The target is riboflavin kinase from Rikenellaceae: MIIIKGAVIKGQQLGRRMGFPTANIDAHDKRVDNGVYRSMVRIGTECYRAMTNVGLRPSVDGRTRLLEAHIFDFDRDIYGETIQVELLDKIRDEQKFSSIEELQRQLQRDAELCRQ

The starting minibinder is: DESKNLEVSVKVVELTDKNGKKVKFLEFNITDKKTGDTETFYALLDGFSFEEKVDTLQAIMYQITTLFKANPAYTKKLTDLENEALALIKAAQ

Predicted complex (target, then binder):
């Protein structure tokens, strides 16, 4: 289990409004391997199951390593709050996908594993 | 059809850095038409190899697809978006 603490980065308003919130943390200085993780997100006294990706994301300054936690059963804006992400198990390395359909199928499998 | 409420686009834009140098990006815009909420993503084109640009596109498509919980209602729009972005990357070579 690896524990990552950080402030949630602004930039995912659409996800919150559509009921699919993702909490992003800058991971440039975090000692964690890239990949997809079964995880828990701690927000104050609350704790939620999550599917977390650690990987490179494009930015206006080039590429930035981000931790992107997709929080299950969660629907409020936590921009600027400090959260704790507990990476429980790496369920896979990052993959390239040949189609959106393939990506969707893998994400659905990932989400099923991460809800356990 | 849930996808009719989603508007997606990508285009090449030039932004000016602090030194006055023009830098090319892909600009993605994802809009929920019911609320008007928009998310914007940028992928740097200048200074990256073709492979690096494709890896960047994969990362953006991952983020967008996860945002919609991999909902298959959006497959066509996201596929068309990815293909359009890839064509822009190829044209920039």
């Amino acid at each position: 289990m690896i524990i990552i603490k950080g402030a949630v980065i602004k930039g995912q308003q659409l996800g919150r409004r559509m009921g699919f919130p993702t909490a992003n943390i800058d991971a440039h200085d975090k000692r964690v391997d890239n990949g997809v993780y079964r995880s828990m997100v701690r927000i104050g006294t609350e704790c939620y199951r999550a599917m977390t990706n650690v990987g490179l994301r494009p930015s206006v300054d080039g590429r930035t390593r981000l931790l992107e936690a997709h929080i299950f059963d969660f629907d409020r804006d936590i921009y600027g709050e400090t959260i704790q992400v507990e990476l429980l198990d790496k369920i896979r390395d990052e993959q390239k996908f040949s189609s959106i359909e393939e990506l969707q199928r893998q994400l659905q499998r990932d989400a099923e594993l991460c809800r356990q | 059809d849930e996808s009719k409420n989603l508007e997606v686009s990508v285009k090449v834009v030039e932004l000016t850095d602090k030194n006055g140098k023009k830098v090319k990006f892909l600009e993605f815009n994802i809009t929920d038409k019911k609320t008007g909420d928009t998310e914007t993503f940028y992928a740097l084109l200048d200074g990256f190899s073709f492979e690096e640009k494709v890896d960047t596109l994969q990362a953006i498509m991952y983020q967008i697809t996860t945002l919609f919980k991999a909902n298959p209602a959006y497959t066509k729009k996201l596929t068309d978006l990815e293909n359009e972005a890839l064509a822009l990357i190829k044209a920039a070579q």

All structures and outcomes here are computed predictions, untested by experiment.

Q: The binder's Leu67, in helix 1, rests against the target's Leu14. With L67I, is predicted binding tightened or loosened?

A: Seemingly neither. Ile67 keeps that contact and also reaches the target's Gly15, so either hydrophobic shape appears to fit. The starting design remains the incumbent, the best so far, on which the next step builds.

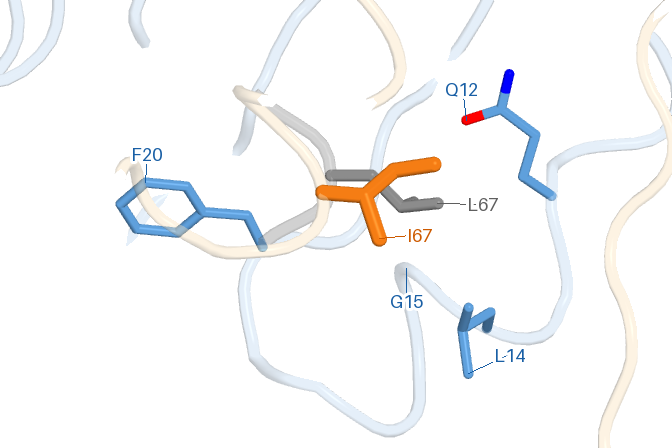
L67I, with the old side chain gray, the new one orange, and the target's Gln12, Leu14, Gly15 and Phe20 blue. Only one of the repeated predictions is pictured each time, with dashes for its possible hydrogen bonds; the discussion ignores those that don't recur across predictions.

Q: The binder's Leu15, in strand 1, has no lasting contact with the target. Would you expect L15K to loosen the binder's hold?

A: No, the predicted hold tightens, and L15K joins the incumbent. Lys15 makes no lasting contact here either, although the binder's Thr56 and the backbone of its Glu52 gain hydrogen bonds to the target's Arg63. The benefit may be indirect.

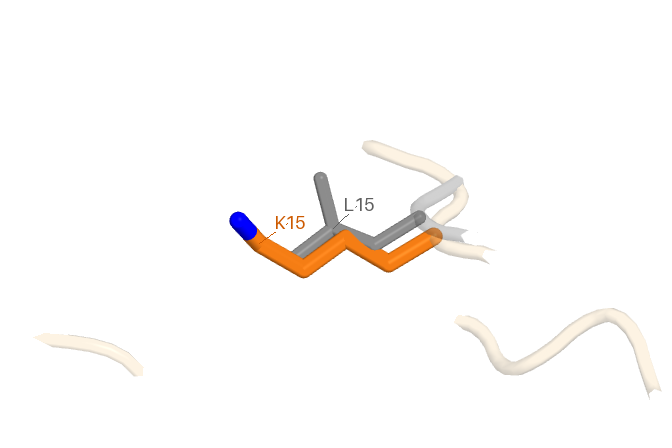
L15K, with no target residue near enough to draw.

Q: The binder's Ile30, in strand 2, meets the target's Leu14, and its Leu78, in helix 2, meets the target's Ile100. How does predicted affinity respond to I30T+L78F?

A: It falls, and both changes are dropped. Phe78 still meets Ile100, but Thr30 loses touch with the target, while the binder's Asp32 and Glu39 leave the target's Met18 and Leu14. Small, polar threonine may cover this hydrophobic patch poorly, though neither change is tested alone.

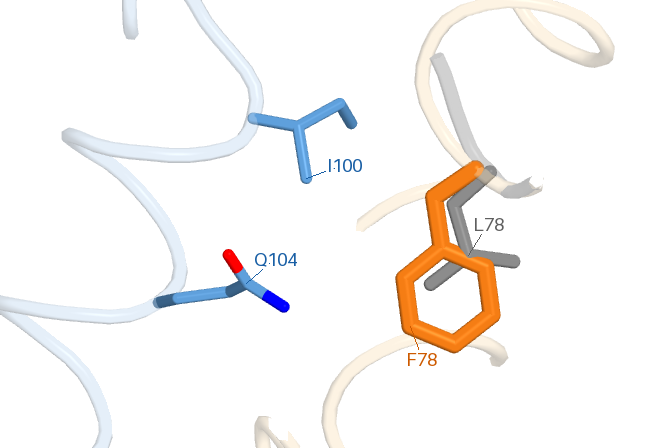
L78F beside the target's Ile100 and Gln104.

Q: The binder's Asp37, in strand 3, and Asp55, in helix 1, form salt bridges with the target's Arg17 and Lys96, respectively. What consequence does D37G+D55V have for binding?

A: Predicted binding becomes far weaker, so the incumbent stays. The variant cannot be placed reliably on the target. Lost charge pairing is a plausible cause, as is a less stable fold, since glycine suits strands poorly and valine is a weak helix former.

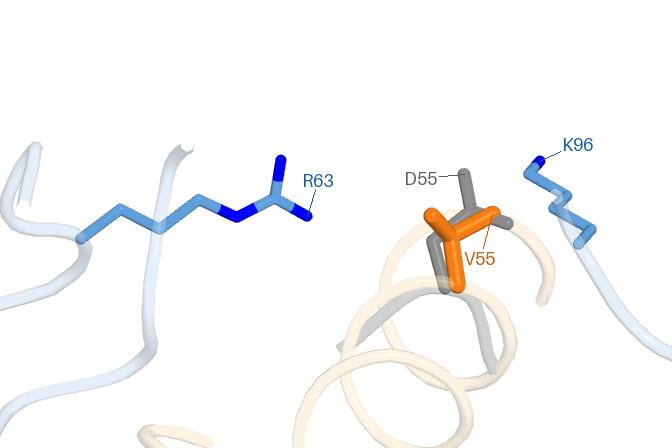
D55V laid onto the earlier design's pose, near the target's Arg63 and Lys96.

Q: The binder's Glu82, in helix 2, only grazes the target's Ile100. What's the likely effect of E82I?

A: Likely no real difference in predicted binding, and it is not kept. Ile82 also just grazes Ile100, probably too distant to bury much surface. Elsewhere, the binder's Phe48 and Gln58 gain contact with the target's Arg63 and Lys96, while its Tyr62 loses a hydrogen bond to the target's Asn53.

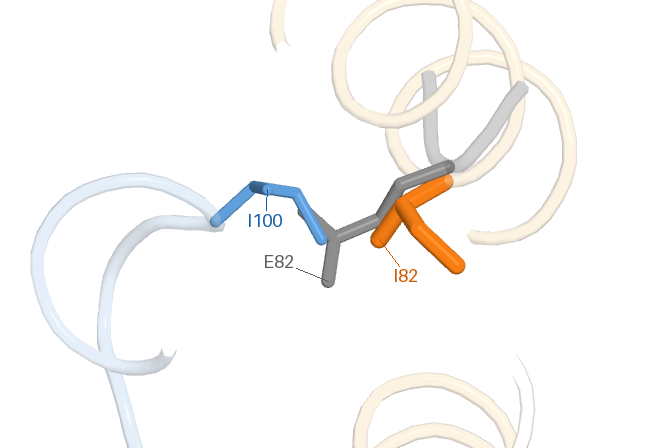
E82I near the target's Ile100.

Q: The binder's Thr56, in helix 1, lies against the target's Pro58 and hydrogen-bonds to its Arg63. With T56Y, is predicted binding tightened or loosened?

A: Loosened, by the look of it, so the incumbent stands. Tyr56 touches both residues but lacks the hydrogen bond. The binder's Glu52 and Tyr62 also lose hydrogen bonds to the target's Arg63 and Asn53, suggesting that the bulky ring unseats the helix despite some new packing.

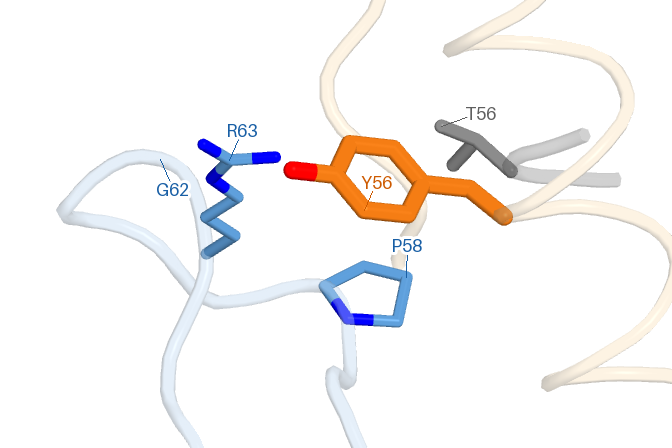
T56Y among the target's Pro58, Gly62 and Arg63.

Q: The binder's loop residue Ala70 nestles against the target's Gln104 and Leu107, and its backbone hydrogen-bonds to the target's Gln108. Would you expect A70Q to loosen the hold?

A: Yes, the predicted hold loosens, and alanine stays. Gln70 gives up those contacts and lies against the target's Phe20 instead. A longer side chain probably does not fit where the methyl group sits.

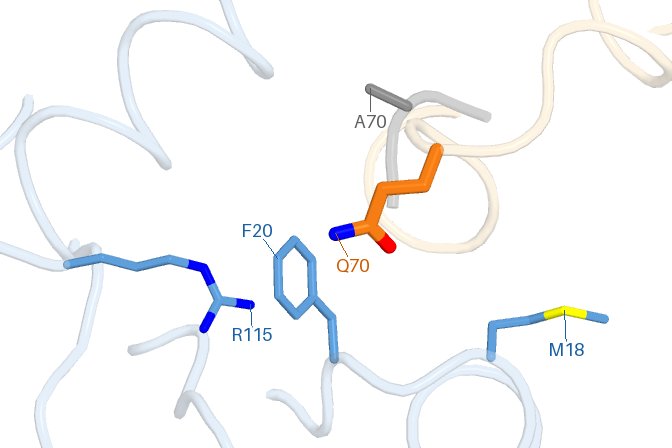
A70Q, with the old binder laid onto the new pose, near the target's Met18, Phe20 and Arg115.

Q: The binder's Gln63, in helix 1, touches the target's Arg57 and hydrogen-bonds to its Glu68. What happens to predicted affinity with Q63H?

A: It falls, and the change is set aside. His63 keeps the hydrogen bond but leaves Arg57. The binder's Ala59 also comes off the target's Pro58, and its Tyr62 loses the bond to the target's Asn53. A rigid ring may be unable to match glutamine's flexible reach.

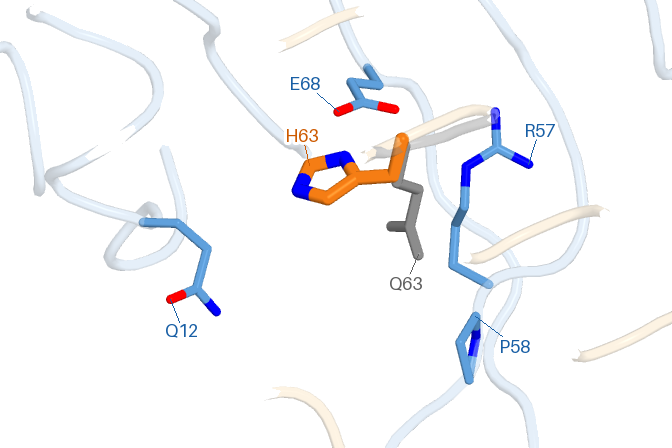
Q63H with the target's Gln12, Arg57, Pro58 and Glu68.

Q: The binder's Glu39, in strand 3, contacts the target's Gln12 and Leu14 and hydrogen-bonds to its Gln13 backbone. What consequence does E39W have for binding?

A: Essentially none is predicted, and the incumbent stays. The pose shifts, however, leaving Trp39 just brushing the target's Gly19. Contacts with the target's Leu14, Arg17 and Met18 are lost, while new ones with its Pro58 and Ser59, plus a salt bridge to its Arg63, may compensate.

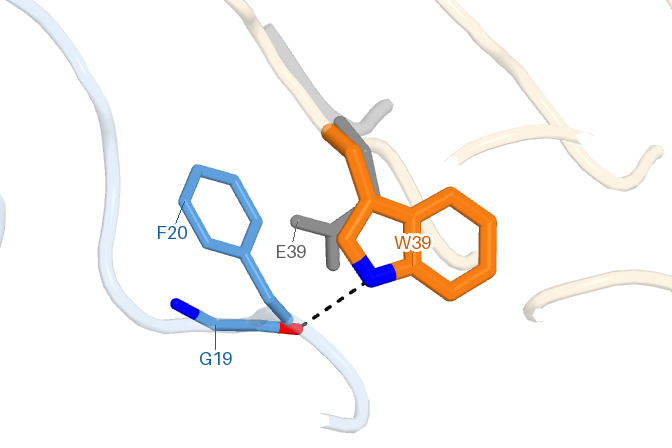
E39W, with the old binder laid onto the new pose, near the target's Gly19 and Phe20.

Q: In the incumbent, the binder's Leu67 touches the target's Gln12 and shares a backbone hydrogen bond with its Gly19. What's the likely effect of L67D?

A: Likely a large loss in predicted binding, so leucine stays. No reliable placement emerges. Given that isoleucine is tolerated, the probable problem is burying a charge where a hydrophobic side chain sits.

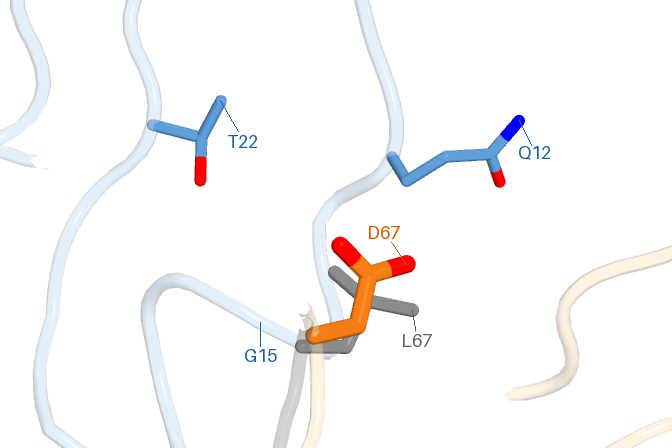
L67D with the target's Gln12, Gly15 and Thr22.

Q: The binder's Phe68, at the end of helix 1, leans on the target's Met18. With F68L, is predicted binding tightened or loosened?

A: Greatly tightened, by the look of it, and F68L enters the incumbent. Leu68 only skims the target's Leu14, Met18 and Gly19, so its contacts do not explain the gain. Removing the ring may relieve crowding.

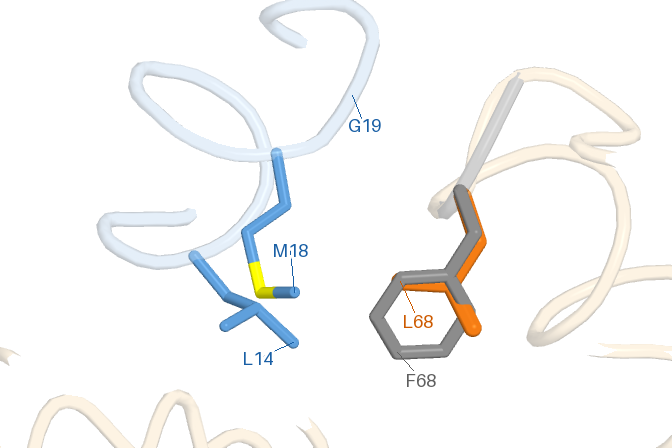
F68L beside the target's Leu14, Met18 and Gly19.

Q: The binder's Ala70 still sits against the target helix bearing Gln104, Leu107 and Gln108. Would you expect A70H to loosen the hold?

A: Yes, the predicted hold loosens sharply, and the change is discarded. His70 touches Leu107 and Gln108 and keeps the backbone hydrogen bond, but leaves Gln104. The binder's Tyr62 also loses the target's Arg92 and Phe97. As with glutamine, extra bulk seems to disturb the fit.

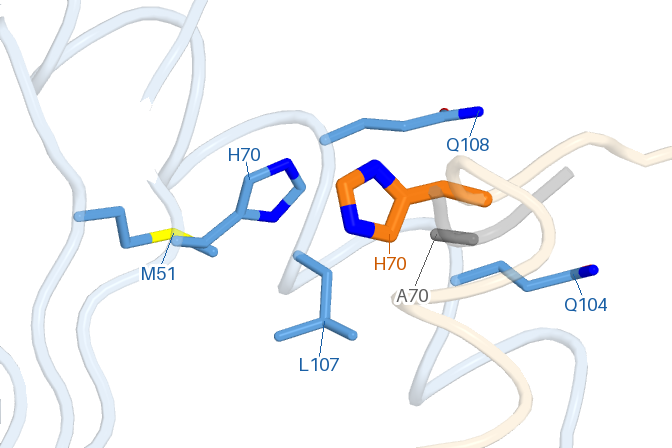
A70H among the target's Met51, His70, Gln104, Leu107 and Gln108.

Q: The binder's loop residue Lys69 lies over the target's Gly19 and Phe20, while its Glu82 grazes the target's Ile100. How does predicted affinity respond to K69V+E82G?

A: It falls steeply, and neither change is kept. Val69 retains Phe20 and gains a backbone hydrogen bond to the target's Arg115 but leaves Gly19, while Gly82 still grazes Ile100. The binder's Phe25 and Tyr42 come off the target's Val60. Valine may be too short, or glycine may destabilize helix 2; this step cannot separate them.

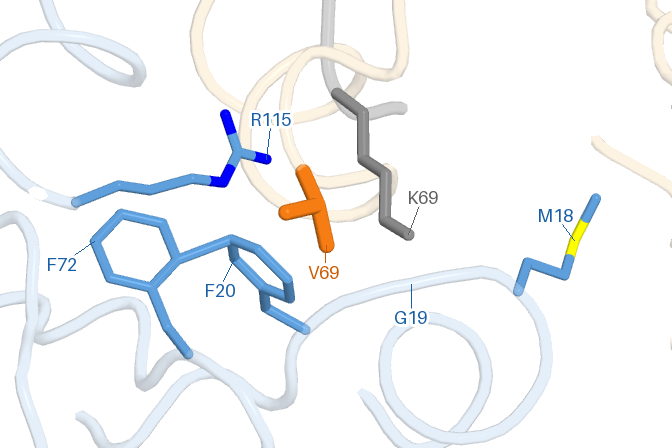
K69V near the target's Met18, Gly19, Phe20, Phe72 and Arg115.

Q: The binder's Thr65, in helix 1, contacts the target's Leu103, Gln104 and Leu107. What consequence does T65A have for binding?

A: None to speak of; predicted binding is about the same, and threonine stays. Ala65 reaches only Leu103, which suggests that threonine's other contacts add little, or that alanine's preference for helices offsets their loss.

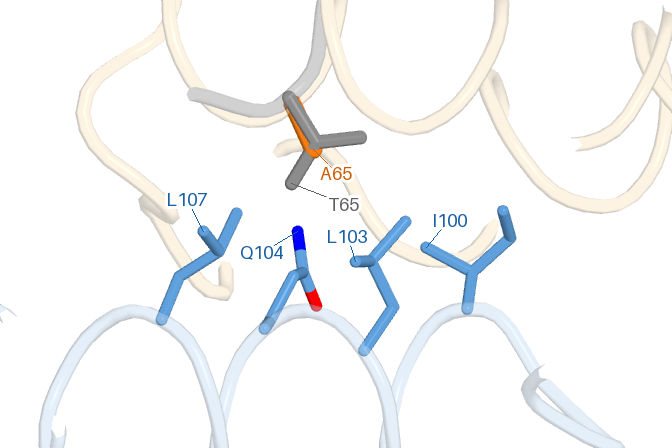
T65A facing the target's Ile100, Leu103, Gln104 and Leu107.

Q: The binder's Thr56 now rests on the target's Pro58, and its Lys69 on the target's Gly19 and Phe20. What's the likely effect of T56D+K69M?

A: Likely a gain in predicted binding, and both join the incumbent. Asp56 keeps Pro58 and adds a salt bridge to the target's Arg63, while Met69 preserves lysine's contacts without the charge. The binder's Phe48 and Leu67 also pick up the target's Arg63 and Gly15. Charge pairing, hydrophobic packing or both could be responsible.

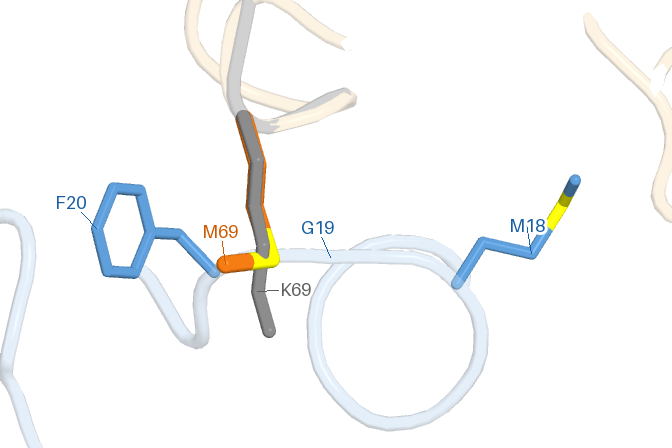
K69M beside the target's Met18, Gly19 and Phe20.

Q: The binder's Thr65 touches the target's Leu103 and Leu107, and its Leu68 skims the target's Leu14 and Met18. With T65L+L68T, is predicted binding tightened or loosened?

A: Loosened, it appears, so the incumbent stands. Leu65 additionally reaches the target's Ile100 and Gln104, and Thr68 brushes only Met18, while the binder's Tyr62 loses the target's Arg92 and Phe97. The larger residue at 65 may wedge the helix away, or threonine may suit 68 poorly.

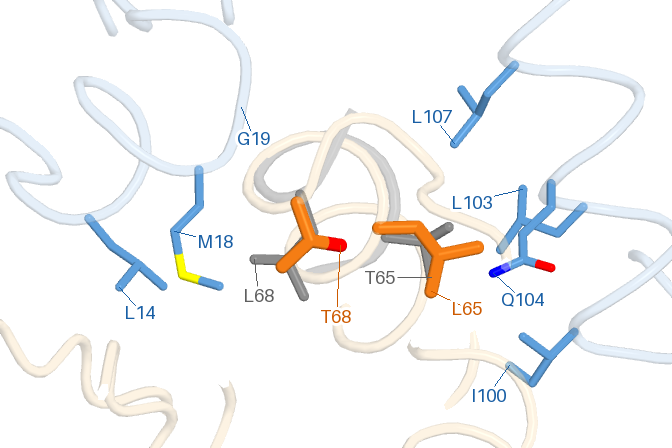
T65L+L68T with target residues including Leu14, Met18, Ile100, Leu103, Gln104 and Leu107.

Q: The binder's Leu67 now contacts the target's Gln12, Leu14 and Gly15 and shares a backbone hydrogen bond with its Phe20. Would you expect L67I to loosen the hold in this setting?

A: No, the predicted hold is about the same, and leucine is retained. Ile67 loses Gly15 but keeps the rest, and the binder's Glu39 and Leu68 settle against the target's Gly11 and Leu14. The isomers again seem interchangeable.

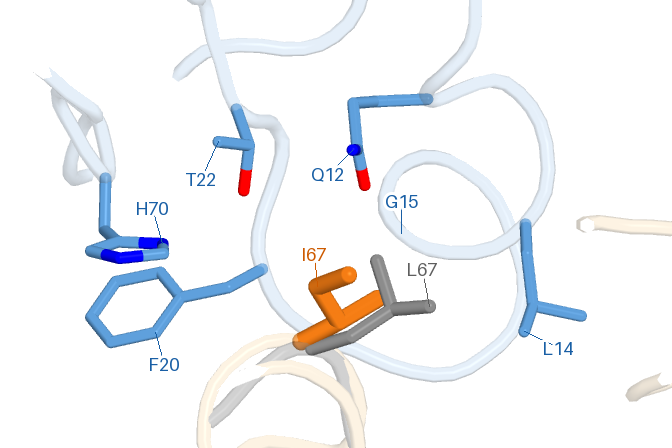
L67I with the target's Gln12, Leu14, Gly15, Phe20, Thr22 and His70.

The best design overall carries L15K+T56D+F68L+K69M and is predicted to bind far better than the start: DESKNLEVSVKVVEKTDKNGKKVKFLEFNITDKKTGDTETFYALLDGFSFEEKVDDLQAIMYQITTLLMANPAYTKKLTDLENEALALIKAAQ

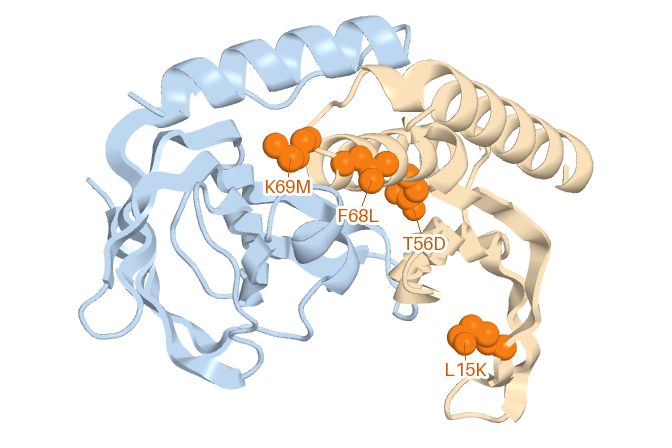
The whole final complex, with the target pale blue, the binder pale orange, and side chains that differ from the start as orange spheres.

The predictions favor an interface carried by the binder's helix 1 and the loop after it. Acidic Asp55 and Asp56 pair with the target's Lys96 and Arg63, and flexible Gln63 spans the target's Arg57 and Glu68. The binder's Tyr62 sets its ring against the target's Phe97, Leu103 and Leu107 while hydrogen-bonding to the target's Asn53 and Arg92, an arrangement that several poorer variants disturb.

Further along the binder, they favor leucine or isoleucine at 67, leucine over phenylalanine at 68, and a small alanine at 70. Methionine at 69 is supported only together with Asp56. On the strands, Ile30 covers the target's Leu14, while Phe25, Tyr42 and, in the final model, the favored Lys15 meet the target's Val60.

They argue against aspartate at binder position 67, bulk at 56 or 70, and histidine at 63. The pairs I30T+L78F, D37G+D55V, K69V+E82G and T65L+L68T are also best avoided, though the responsible change in each is unresolved.